The target was the S-protein homolog from Rosoideae.

Target sequence: MNTLATFSLFLLLTLYLVGSSTADYKANIFNNLPGNANLTVHCKSAGSDLGTQTITYLHDFTWTINNILKCDMSWGNVKGNFDIFDPKRDASRCAYGNTCFWRVKEDGLYLFIQEHKRLELQFKWPGKIFA

Starting nanobody, numbered sequentially along the chain: QVQLVESGGGLVQAGGSLRLSCAASGFTISGSAMAWFRRAPGKEREFVAAILVDFGSDEYTDSVKGRFTISRDHAKNTVSLQMNSLRPEDTAVYYCARTNRFDDLTEARSYYYWGQGTRVTVSA

All structures and effects on binding described here were predicted by computation, not measured in a laboratory.

The first round tested F55N in the binder's CDR2, where Phe55 lay against target Tyr96, Phe101, Phe112 and Gln114. The predicted effect was much weaker binding, and the starting design remained the baseline. The variant could not be placed reliably on the target, probably because a small polar amide cannot replace a ring in such an aromatic patch.

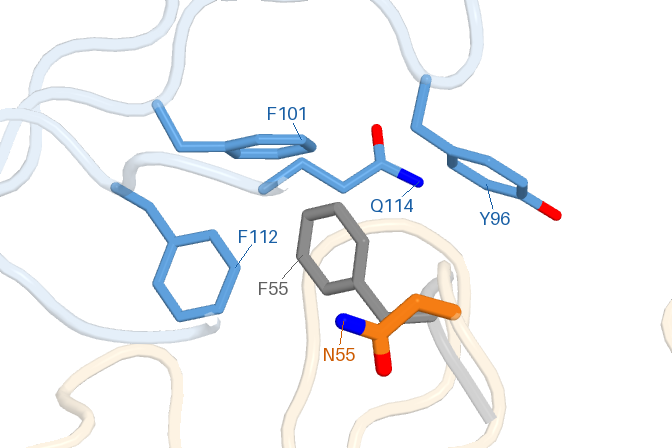
F55N laid onto the earlier design's pose, with the old side chain gray, the new one orange, and target Tyr96, Phe101, Phe112 and Gln114 blue. In every panel, a dashed line is a polar contact in that particular model; the text goes by what most predictions agree on, which may be fewer bonds.

F27M changed a CDR1 residue with no consistent target contact. The binder bearing it was predicted to stick better and became the baseline. Met27 made no lasting contact either, so any benefit was presumably indirect. Binder Gly31 gained a backbone hydrogen bond to target Arg103, binder Asp54 left target Tyr96 for Phe101, and binder Arg101 came away from target Phe30.

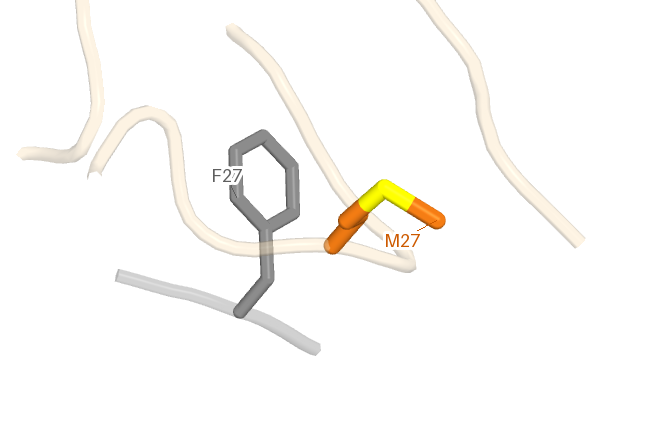
F27M, with no target residue near enough to be drawn.

D54F replaced that CDR2 aspartate, which now touched only target Phe101. The variant was predicted to associate more readily than the baseline, and the edit was kept. Phe54 spread across target Tyr96, Gly97, Thr99 and Phe101, although the bond from binder Gly31 to target Arg103 was lost. A ring likely suited this uncharged surface better than a carboxylate, which is costly to take out of water.

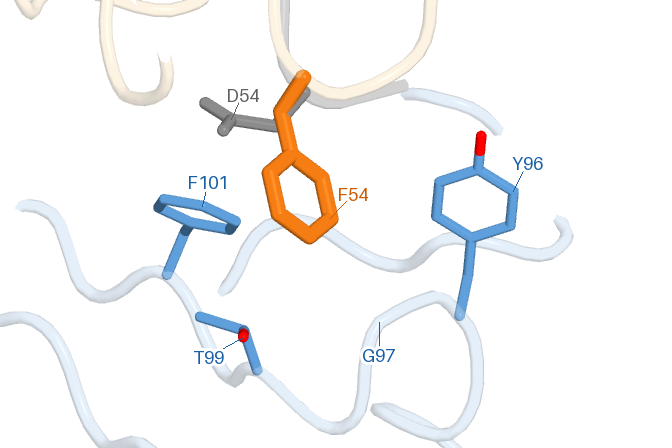
D54F beside target Tyr96, Gly97, Thr99 and Phe101.

In CDR3, Y112R replaced a tyrosine that rested on target Leu58. When it was modeled, the complex was destabilized, so the edit was dropped. Binder Arg112 still touched Leu58 and added hydrogen bonds to target His59 and the backbone of target Tyr57. These may not have repaid the cost of confining a flexible, charged side chain.

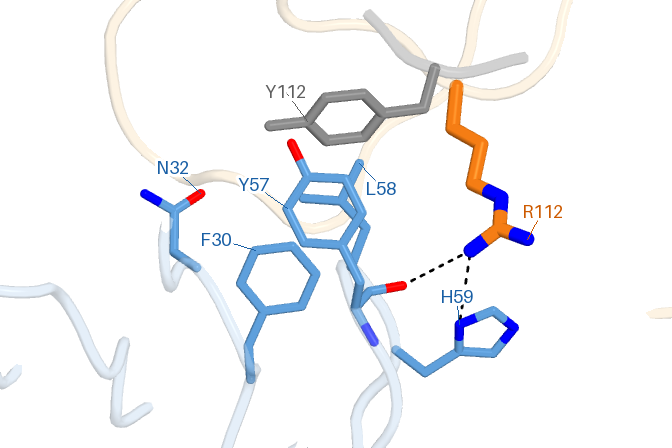
Y112R with target Phe30, Asn32, Tyr57, Leu58 and His59.

F102V shortened a CDR3 side chain that sat among target Phe101, Arg103, Phe112 and Leu119. The computed consequence for complex formation was a large loss, and the binder kept Phe102. No dependable binding arrangement emerged. Valine was probably too small to fill the space the ring had occupied.

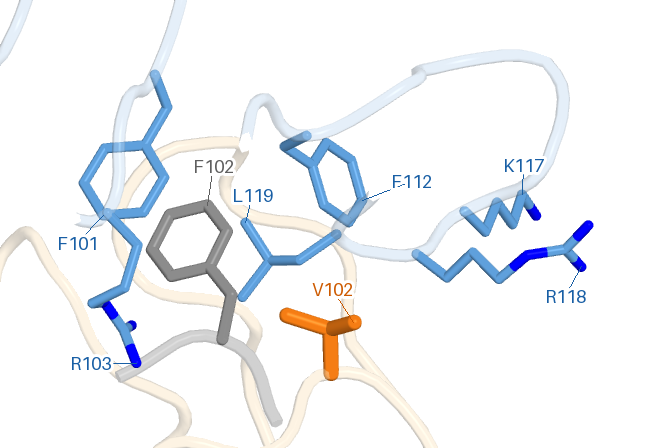
F102V among target residues including Phe101, Arg103, Phe112 and Leu119.

Next came N100Y in CDR3. Binder Asn100 touched target Phe30, hydrogen-bonded to target Asp60 and made a backbone hydrogen bond to target Arg103. The edit decreased predicted affinity and was not kept. Tyrosine preserved the Phe30 contact and the backbone bond but merely leaned on Asp60, suggesting that the hydrogen bond to this carboxylate was worth more than added bulk.

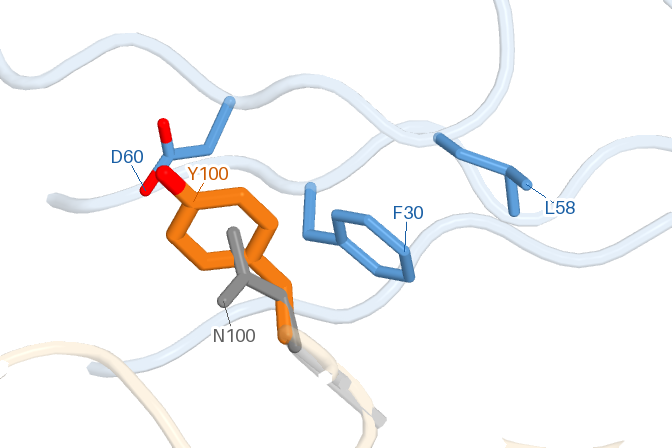
N100Y next to target Phe30, Leu58 and Asp60.

R101Y altered the neighboring binder residue, which hydrogen-bonded to target Asn32 and lay near the like charge of target Lys105. Binding was expected to become far weaker, and the baseline stood. Tyr101 lay against Lys105 and hydrogen-bonded to it, but no longer engaged Asn32. Losing that bond, or accommodating a rigid ring, may have outweighed any relief from repulsion.

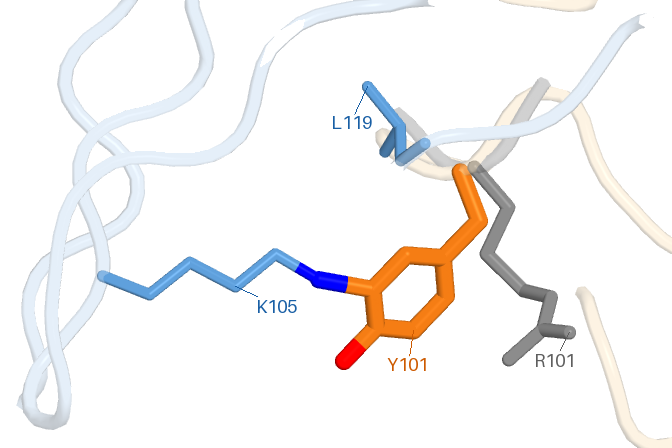
R101Y with target Lys105 and Leu119, the old binder laid onto the new pose.

N100W returned to the binder asparagine that met target Phe30, Asp60 and Arg103. The binder bearing it was predicted to stick far worse than the baseline and was set aside. Trp100 retained the Phe30 contact and the backbone bond to Arg103 but lost Asp60 entirely. As with tyrosine, a large ring seemed a poor substitute for a compact hydrogen-bond donor.

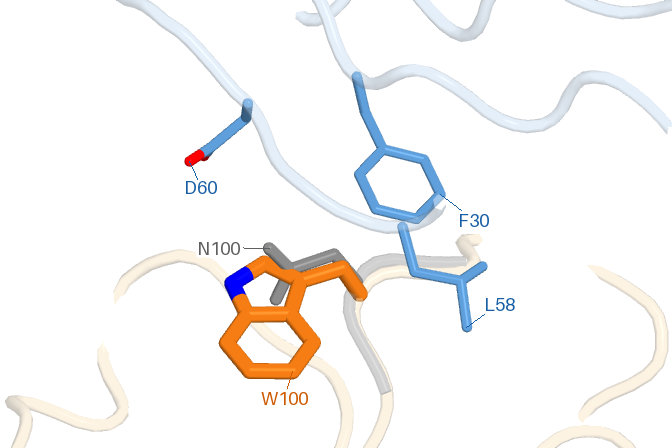
N100W next to target Phe30, Leu58 and Asp60.

Y112L put an aliphatic side chain in place of the binder tyrosine on target Leu58. In the prediction, this variant associated much less readily, so tyrosine stayed. Leucine still touched Leu58, and the contacts alone did not explain the loss.

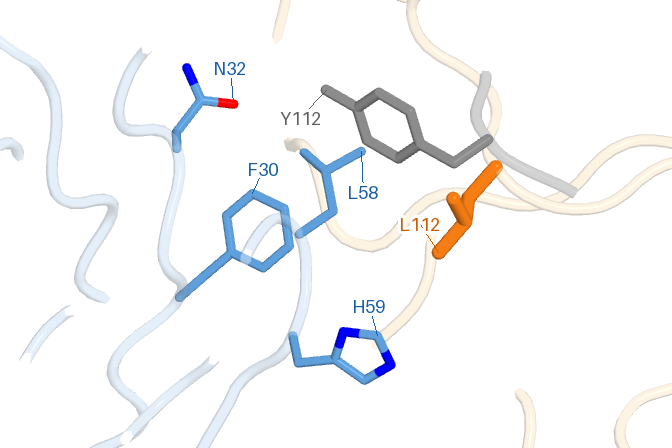
Y112L with target Phe30, Asn32, Leu58 and His59.

F55M exchanged the binder ring lying against target Tyr96, Phe101, Phe112 and Gln114 for a flexible nonpolar chain. The modeled complex was strongly destabilized, and the edit was discarded. As with asparagine, no reliable placement was found, which suggested that hydrophobicity alone was insufficient here.

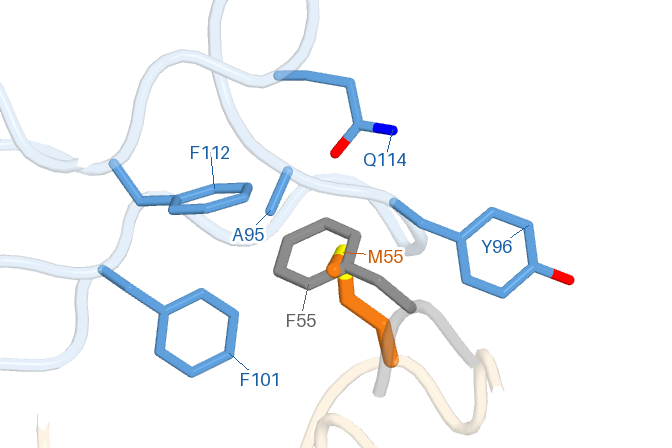
F55M with target Ala95, Tyr96, Phe101, Phe112 and Gln114.

Y112H placed a smaller, more polar ring at the binder position that touched target Leu58. The predicted result was a large loss in complex formation, leaving the baseline unchanged. His112 held no consistent target contact, and the binder shifted. Taken with arginine and leucine, this pointed to a preference for tyrosine's size and shape, and possibly its hydroxyl.

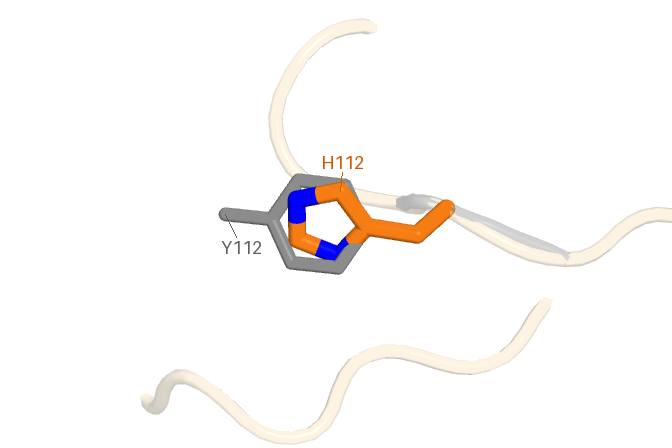
Y112H with the old binder laid onto the new pose and no target residue near enough to be drawn.

F55I introduced a branched side chain where the binder's phenylalanine met target Tyr96, Phe101, Phe112 and Gln114. It sharply decreased computed affinity and was rejected. Ile55 reached only Tyr96, and the binder moved. Binder Phe54 traded target Tyr96 and Gly97 for Asn28, binder Asn100 lost target Phe30, and binder Gly31 regained its backbone bond to target Arg103. The flat ring at position 55 apparently helped to set the orientation of the whole binder.

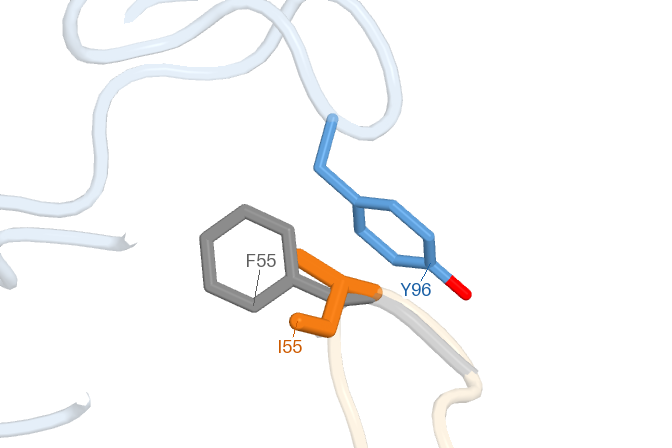
F55I with target Tyr96, the old binder laid onto the new pose.

R101N removed the charge from the binder residue that bonded to target Asn32 and lay near target Lys105. Binding was predicted to be neither clearly stronger nor weaker, so arginine was retained. Asn101 kept the Asn32 bond that tyrosine had lost, perhaps explaining why it was tolerated. Binder Met27 reached target His59, while the binder's Gly31 backbone and Tyr112 hydrogen-bonded to target Arg103 and Asn32, respectively. Loss of the salt bridge from binder Asp103 to target Lys105 may have offset these gains.

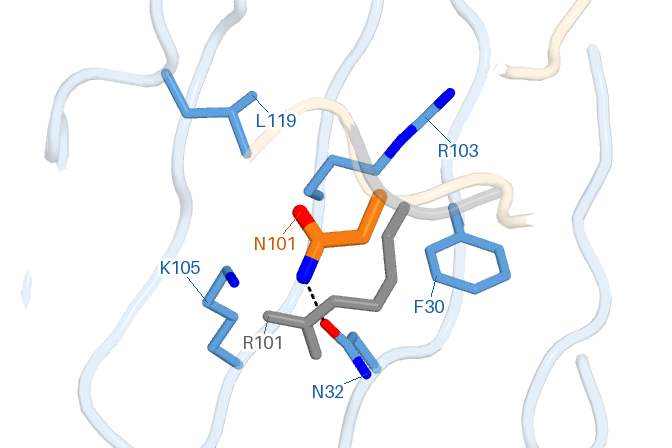
R101N with target Phe30, Asn32, Arg103, Lys105 and Leu119.

G31T added a side chain in CDR1, where glycine only grazed target Phe101 and Arg103. The binder bearing it was predicted to stick better than the baseline, and the edit was carried forward. Thr31 fitted against target Asn28 and Phe101, hydrogen-bonded to target Asp60 and made the backbone bond to Arg103. Binder Met27 also reached target His59. Threonine probably filled a gap while offering the carboxylate a hydroxyl partner.

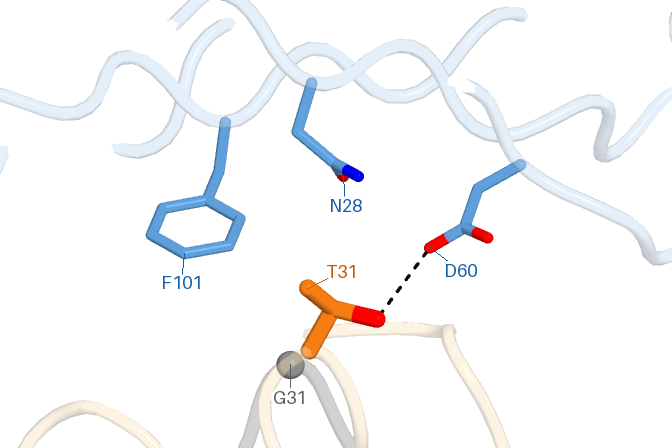
G31T with target Asn28, Asp60 and Phe101.

F54V shrank the CDR2 residue that covered target Tyr96, Gly97, Thr99 and Phe101. When it was modeled, the complex was greatly destabilized, and the binder kept Phe54. Valine touched only Phe101, as aspartate had just before it was replaced, so reach across this patch appeared to matter beyond simply being nonpolar.

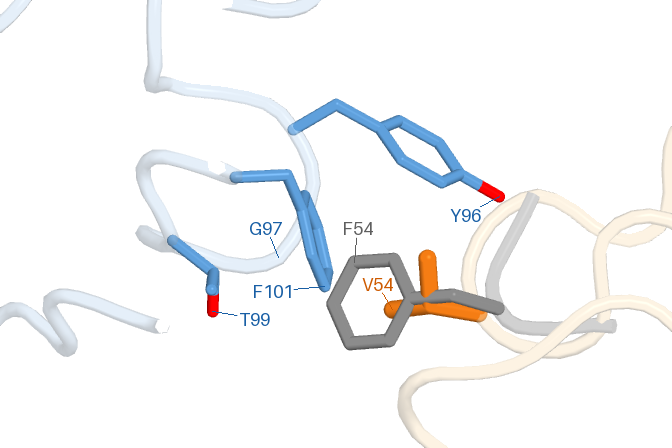
F54V beside target Tyr96, Gly97, Thr99 and Phe101.

The best design overall was F27M/G31T/D54F, which had a confidently modeled interface and was predicted to bind far better than the start.

Final sequence: QVQLVESGGGLVQAGGSLRLSCAASGMTISTSAMAWFRRAPGKEREFVAAILVFFGSDEYTDSVKGRFTISRDHAKNTVSLQMNSLRPEDTAVYYCARTNRFDDLTEARSYYYWGQGTRVTVSA

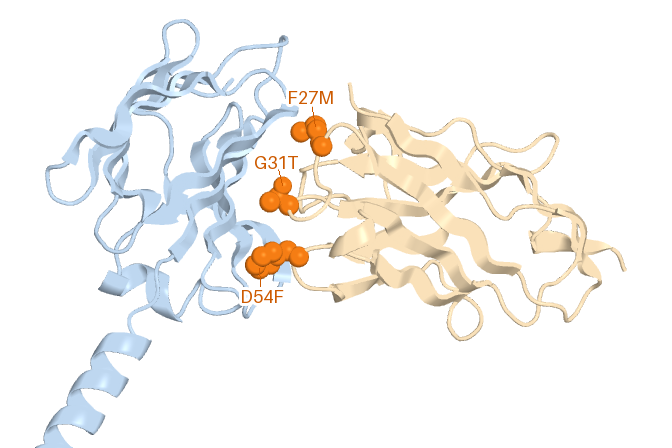
The whole final complex, with the target pale blue, the binder pale orange and the F27M/G31T/D54F side chains as orange spheres.

The predictions favored aromatic rings over the target's Tyr96, Phe101 and Phe112, supplied by phenylalanines at binder positions 54, 55 and 102, with binder Leu52 alongside. Near target Asp60 they favored compact hydrogen-bond donors, namely binder Thr31 and Asn100. Tyrosine was preferred at binder position 112, where in the final complex it rested on target Leu58 and hydrogen-bonded to target Asn32. Binder position 101 accepted arginine or asparagine, both of which bonded to that same Asn32, and methionine did better than phenylalanine at binder position 27. Binder Asp103 paired with target Lys105, though it was never varied.

The edits to avoid, according to the predictions, were smaller or nonaromatic side chains at binder positions 54, 55, 102 and 112, and bulky rings at 100 and 101.